Biochemist: A glycine just past the end of a helix, with charged residues all around, marks the site on our target, a bacterial PPC domain-containing protein. The binder is a nanobody, numbered sequentially.

Target: MKYFVLGSTYVVRLDAGEKIIETLKALCERDGIGGGYFHGLGAVGEAEIGRFDPESNDYAWARLVGAYEIVSLYGNITVADGKPFIHAHIALGDNTFAVRGGHLKEAAVSVTCEVTLTRFRDEIARTKDGANGLWKLALDSGGD

Starting binder: EVQLVESGGGLVQAGGSLRLSCVASGIDVELDVMAWYRQPPGNERDWVATIRNKHTFYADSVKGRFTVSRDNAKNTLYLQMNSLEPEDTATYYCWDVDTRIWGQGTLVTVSS

Structure prediction before any mutation:
Amino acid sequence: MKYFVLGSTYVVRLDAGEKIIETLKALCERDGIGGGYFHGLGAVGEAEIGRFDPESNDYAWARLVGAYEIVSLYGNITVADGKPFIHAHIALGDNTFAVRGGHLKEAAVSVTCEVTLTRFRDEIARTKDGANGLWKLALDSGGD
Amino acid sequence: EVQLVESGGGLVQAGGSLRLSCVASGIDVELDVMAWYRQPPGNERDWVATIRNKHTFYADSVKGRFTVSRDNAKNTLYLQMNSLEPEDTATYYCWDVDTRIWGQGTLVTVSS
Repeated sequence: MKYFVLGSTYVVRLDAGEKIIETLKALCERDGIGGGYFHGLGAVGEAEIGRFDPESNDYAWARLVGAYEIVSLYGNITVADGKPFIHAHIALGDNTFAVRGGHLKEAAVSVTCEVTLTRFRDEIARTKDGANGLWKLALDSGGD
Repeated sequence: EVQLVESGGGLVQAGGSLRLSCVASGIDVELDVMAWYRQPPGNERDWVATIRNKHTFYADSVKGRFTVSRDNAKNTLYLQMNSLEPEDTATYYCWDVDTRIWGQGTLVTVSS
């Protein structure tokens, strides 16, 4: 991974073989990023994507292997349990230009992945939802 | 004007301990994200540790041996280095993530 910073914005290049979520999380630890958002584009050779099922309170996962174009990568950065928490969704185009997407668990870069990441000065917290076990944004203290 | 001044470097035997200090001016160590980096001889700068608010993060190579902390009254960042190894030999730099200002560095040499 290579990157440079313009003000509060990181211009990041992930290289072939690098894992998107793992690599971005390491950057967030290194630079103390506890709040921000990012978007990206590029190519992956493998991805694990999911859809949350509210009836089972669990994700249905799919593993995609092959050459895929990253049509859309969006995410935000927050803090859960004192650690960087990356919430990202991805849309992947195949050789027929059909698009599949979902919640991104992880993906491995095949050629390159270019990410623009904006770092907020302040951290944004998450708290665990007792009903479904998901980490959700802690935007108020309405729970006393 | 932001200035970061490191001190506490020196020669130490393997297995020893050393504490580095970084005295800051022009910023508030409590409010900024602060980090330690090191540059081994003939190599690029490597990330060592970061402190954000009350949370600390460490490179795998130093985890469990090094501790980053700060004294807000003295506006000073610390790096406590224990169980030092020859591979820890480097110039150590204080880094303010928010202002992107480096200190001048302090040399640590670990002899075998």

Structural biologist: That glycine is the target's Gly32, following the helical Glu29, Arg30 and Asp31. Every structure and outcome we discuss is a prediction, not a measurement.

Biochemist: Does T50N, in CDR2, give better affinity than the starting design?

Structural biologist: No, far poorer predicted affinity. The binder's Thr50 lies against the target's Arg30 and hydrogen-bonds to its backbone. With asparagine, no reliable pose emerges. Threonine's short, branched shape probably positions its hydroxyl in a way an amide cannot copy.

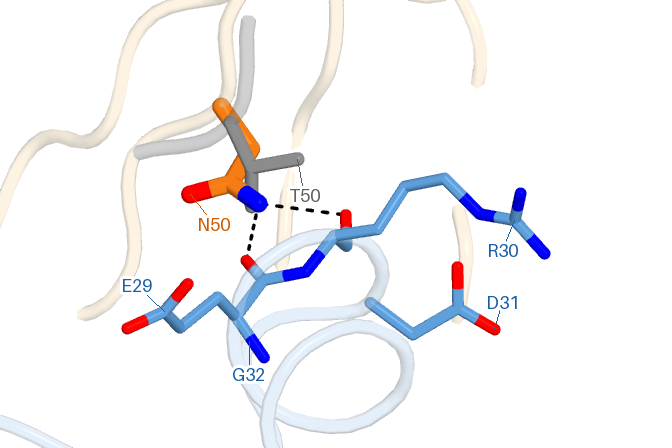
T50N near target Glu29, Arg30, Asp31 and Gly32, with the old side chain gray, the new one orange and the target blue. Only one of the repeated predictions is pictured each time, with dashes for its possible hydrogen bonds; the discussion ignores those that don't recur across predictions.

Biochemist: Compare D32T/D98E with the incumbent, still the starting design. Which binds more tightly?

Structural biologist: The incumbent, by prediction. Its Asp32 in CDR1 forms a salt bridge with the target's Arg121, and its Asp98 in CDR3 pairs with Arg119 and Arg121. Thr32 makes no lasting contact, and Glu98, though still acidic, only grazes Arg121. Either loss could be responsible.

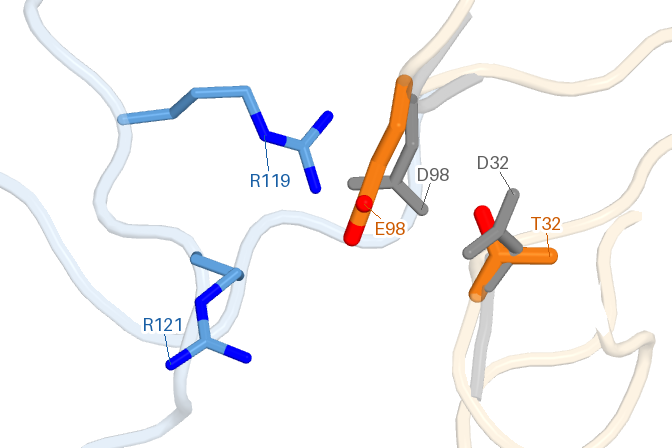
D32T/D98E beside target Arg119 and Arg121.

Biochemist: Does R52S, in CDR2, improve or worsen binding?

Structural biologist: It improves predicted binding and becomes the incumbent. Arg52 rests on the target's Gly32 and Gly34 and pairs with Glu123, whereas serine holds no steady contact. But the binder's Lys54 now meets Glu123, and its His55 hydrogen-bonds to Glu123 and touches the target's Val79. Removing the long arginine may let the loop settle closer.

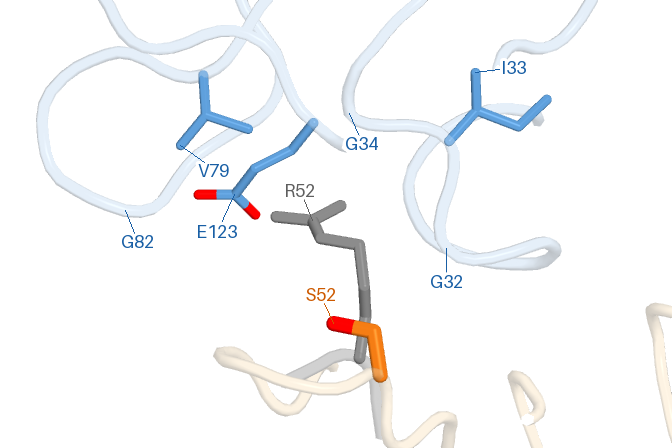
R52S with target Gly32, Ile33, Gly34, Val79, Gly82 and Glu123.

Biochemist: V33I/V97T: keep or toss?

Structural biologist: Toss; predicted binding worsens greatly. The binder's Val33, in CDR1, brushes the target's Asp31, Gly32 and Arg119, while Val97, in CDR3, sits against Asp31. The variant cannot be placed with confidence, and this round cannot separate added bulk at 33 from added polarity at 97.

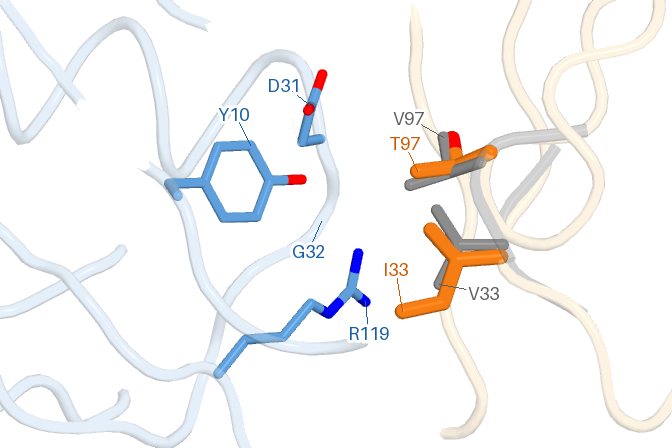
V33I/V97T near target Tyr10, Asp31, Gly32 and Arg119.

Biochemist: Does V33P cost us anything?

Structural biologist: No cost; predicted binding holds, and the incumbent stays. Proline leans on the target's Arg119, which valine only skims. The binder's Ser52 gains contact with Gly32, hydrogen-bonding to its backbone, but Lys54 leaves Glu123. These shifts may cancel.

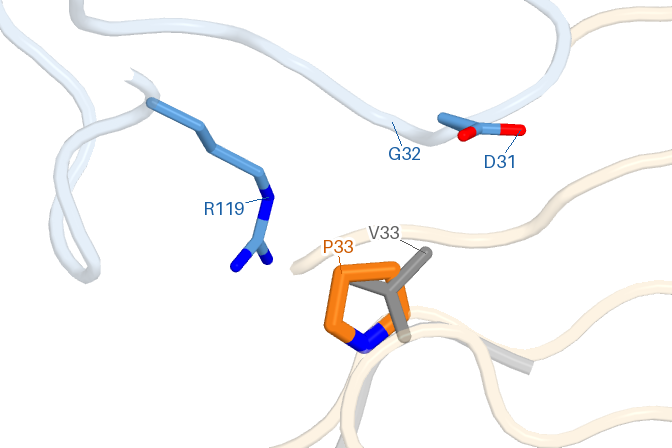
V33P beside target Asp31, Gly32 and Arg119.

Biochemist: Does V33W give better affinity than the incumbent?

Structural biologist: No, much poorer predicted affinity. Valine's light contacts give way to an uncertain pose. The gap by the target's Gly32 probably accommodates valine or proline but not an indole ring.

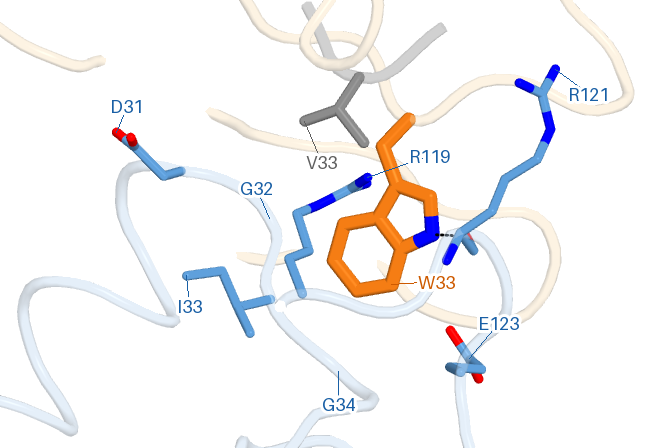
V33W with target Asp31, Gly32, Ile33, Gly34, Arg119, Arg121 and Glu123.

Biochemist: Which binds more tightly, the R100L variant or the incumbent?

Structural biologist: The incumbent, by a wide predicted margin. Arginine and leucine at this CDR3 position both touch the target's Val5, so that contact doesn't explain the drop. The positive charge may matter, with the target's Asp31 nearby.

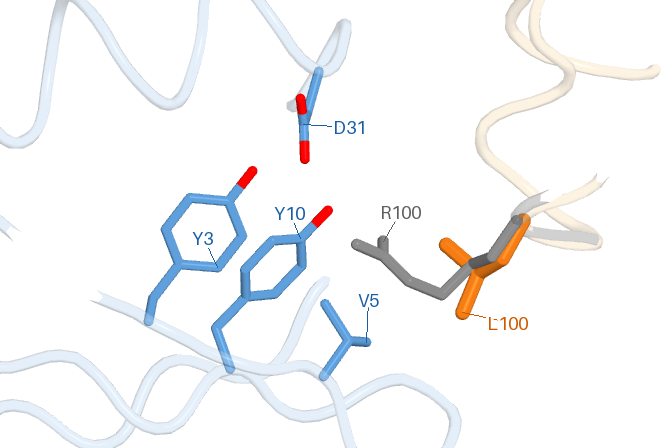
R100L near target Tyr3, Val5, Tyr10 and Asp31.

Biochemist: Does S52L/D98F improve or worsen binding?

Structural biologist: It improves predicted binding, and both mutations carry forward. Leu52 covers the target's Gly32, where serine has no steady contact. Phe98 trades aspartate's salt bridges for packing against Arg119 and Arg121; aromatic rings often suit arginine's flat, charged end. The binder's Val33 also settles onto Gly32, and Asn53 hydrogen-bonds to Glu123 as Lys54 lets go. Neither mutation can take the credit alone.

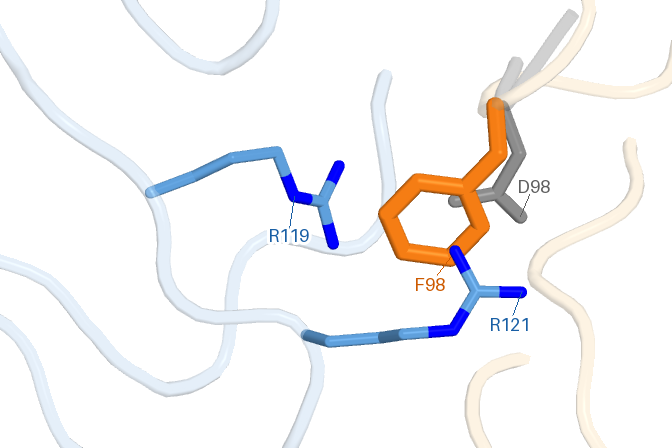
D98F beside target Arg119 and Arg121.

Biochemist: F57Q, in CDR2: keep or toss?

Structural biologist: Toss; predicted binding falls sharply. The binder's Phe57 packs against the target's Glu29 and Pro84, and glutamine leaves no dependable pose. A flexible, polar chain probably cannot replace a flat ring against proline.

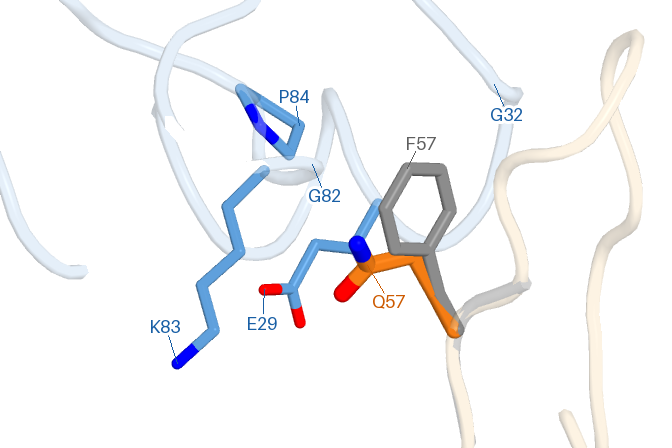
F57Q overlaid on the incumbent's pose, with target Glu29, Gly32, Gly82, Lys83 and Pro84.

Biochemist: Does L52V cost us anything?

Structural biologist: Yes, a great deal of predicted binding. Valine still touches the target's Gly32, but the binder's Val33 loses that glycine and its framework Trp47 loses Glu29. Since the smaller serine is workable in an earlier background, size alone is an unlikely cause. Branching next to the backbone may disturb the fit.

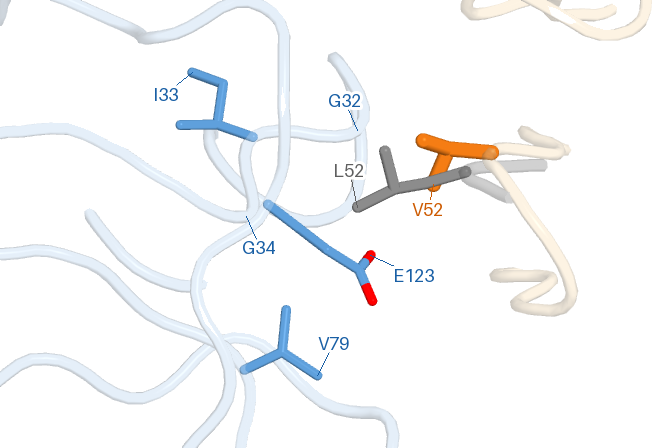
L52V with target Gly32, Ile33, Gly34, Val79 and Glu123.

Biochemist: Does V29I, in CDR1, give better affinity?

Structural biologist: No, about equal predicted affinity, so the incumbent stays. Neither side chain steadily touches the target, which is presumably why the extra carbon matters little.

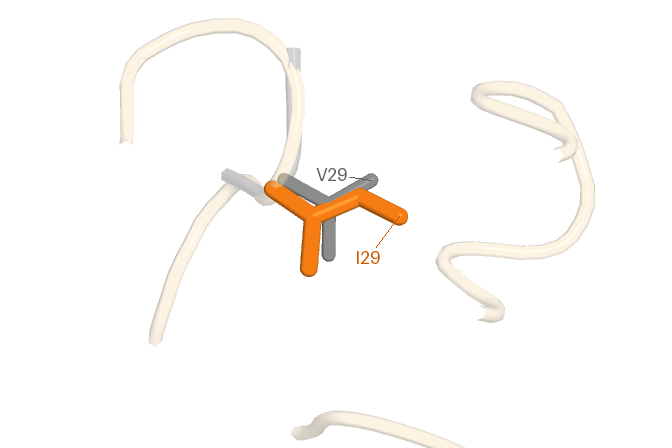
V29I, with no target residue close enough to be drawn.

Biochemist: Compare N53R, in CDR2, with the incumbent. Which binds more tightly?

Structural biologist: Neither; the predictions look equivalent, and asparagine stays. Its hydrogen bond to the target's Glu123 is exchanged for a salt bridge to Asp122. This acidic loop seems to accept either polar partner.

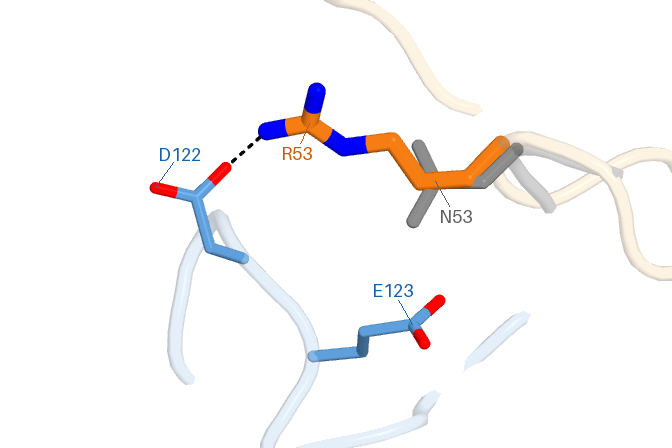
N53R beside target Asp122 and Glu123.

Biochemist: Does R100W improve or worsen binding?

Structural biologist: It greatly worsens predicted binding. Tryptophan keeps the contact with the target's Val5, as leucine does. With two hydrophobic replacements of different sizes faring badly, I infer that arginine's charge or hydrogen bonding is what counts.

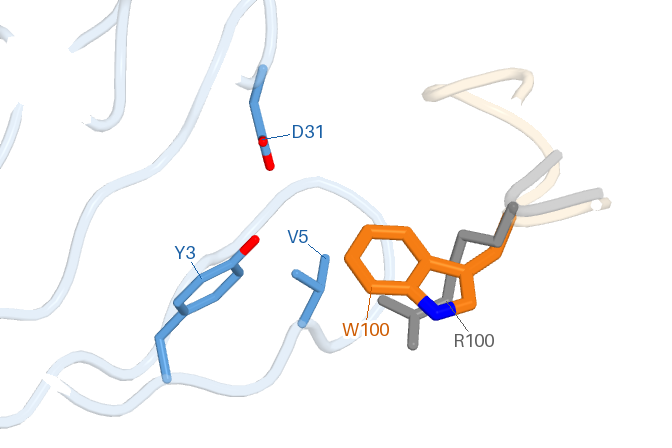
R100W near target Tyr3, Val5 and Asp31.

Biochemist: V33P again, now alongside Leu52 and Phe98: keep or toss?

Structural biologist: Keep; predicted binding improves, making this the incumbent. Valine and proline both rest on the target's Gly32, so the contacts offer no explanation. Proline may stiffen CDR1 in a shape that pays off only with these neighbors, since it is neutral in the earlier background.

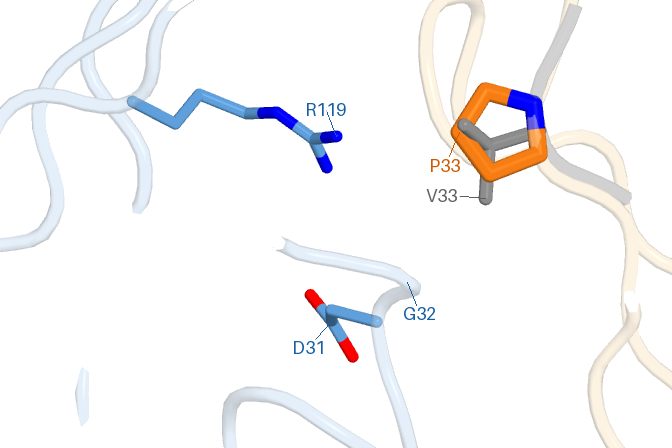
V33P with target Asp31, Gly32 and Arg119.

Biochemist: Does V97T by itself cost us anything?

Structural biologist: No cost; predicted binding holds, and valine stays. Threonine keeps the packing on the target's Asp31 and adds hydrogen bonds to that residue's backbone and to Arg119. Meanwhile the binder's Trp47 loses Glu29, and Thr50 loses a hydrogen bond to the Glu29 backbone, perhaps offsetting the gain. This casts suspicion on isoleucine in V33I/V97T, though the background differs.

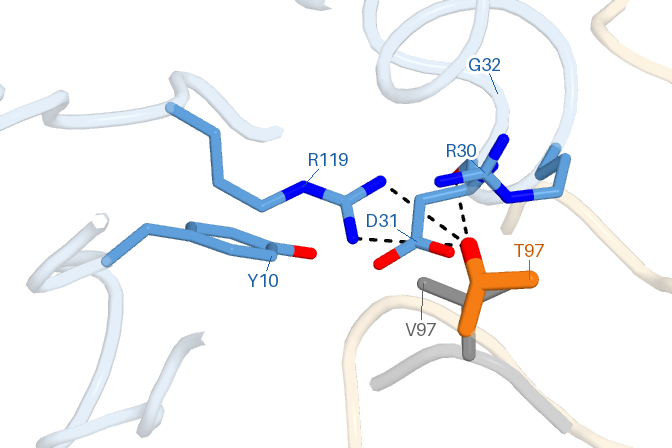
V97T near target Tyr10, Arg30, Asp31, Gly32 and Arg119.

Biochemist: Which design comes out best overall?

Structural biologist: The one carrying V33P/R52L/D98F. It is predicted to bind far better than the start, with a confidently modelled interface.

Final binder: EVQLVESGGGLVQAGGSLRLSCVASGIDVELDPMAWYRQPPGNERDWVATILNKHTFYADSVKGRFTVSRDNAKNTLYLQMNSLEPEDTATYYCWDVFTRIWGQGTLVTVSS

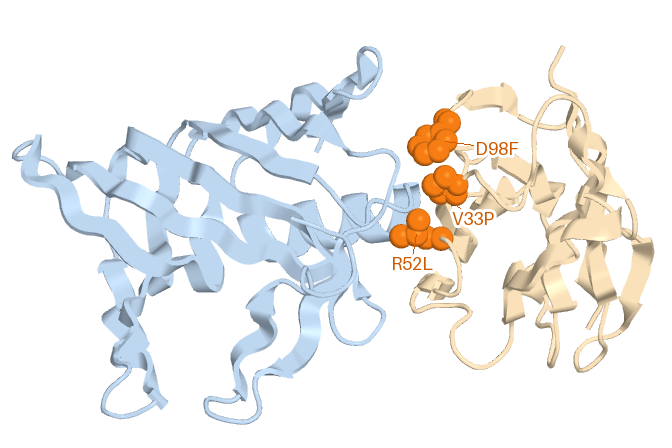
The final complex, with the target pale blue, the binder pale orange and the side chains that differ from the start as orange spheres.

Biochemist: What does this target want from a binder?

Structural biologist: The predictions favor a close fit around the end of its helix. The binder's Pro33 and Leu52 cover the target's Gly32. Thr50 hydrogen-bonds to the backbone of Glu29 and Arg30, with Trp47 packed alongside, and the ring of Phe57 spans Glu29 and Pro84. Trp95 and Val97 rest on the target's Asp31, and Arg100 forms a salt bridge with it while touching Val5, which fits the apparent need for charge there.

Farther out, they favor polar side chains at binder positions 53 and 55, facing the target's Glu123, and an aromatic ring at 98 against Arg119 and Arg121, at least together with Leu52. Binder positions 29, 53 and 97 tolerate the swaps tried singly. The predictions argue against bulk at 33, asparagine at 50, arginine or valine at 52, glutamine at 57, hydrophobic replacements at 100, and threonine at 32 combined with glutamate at 98.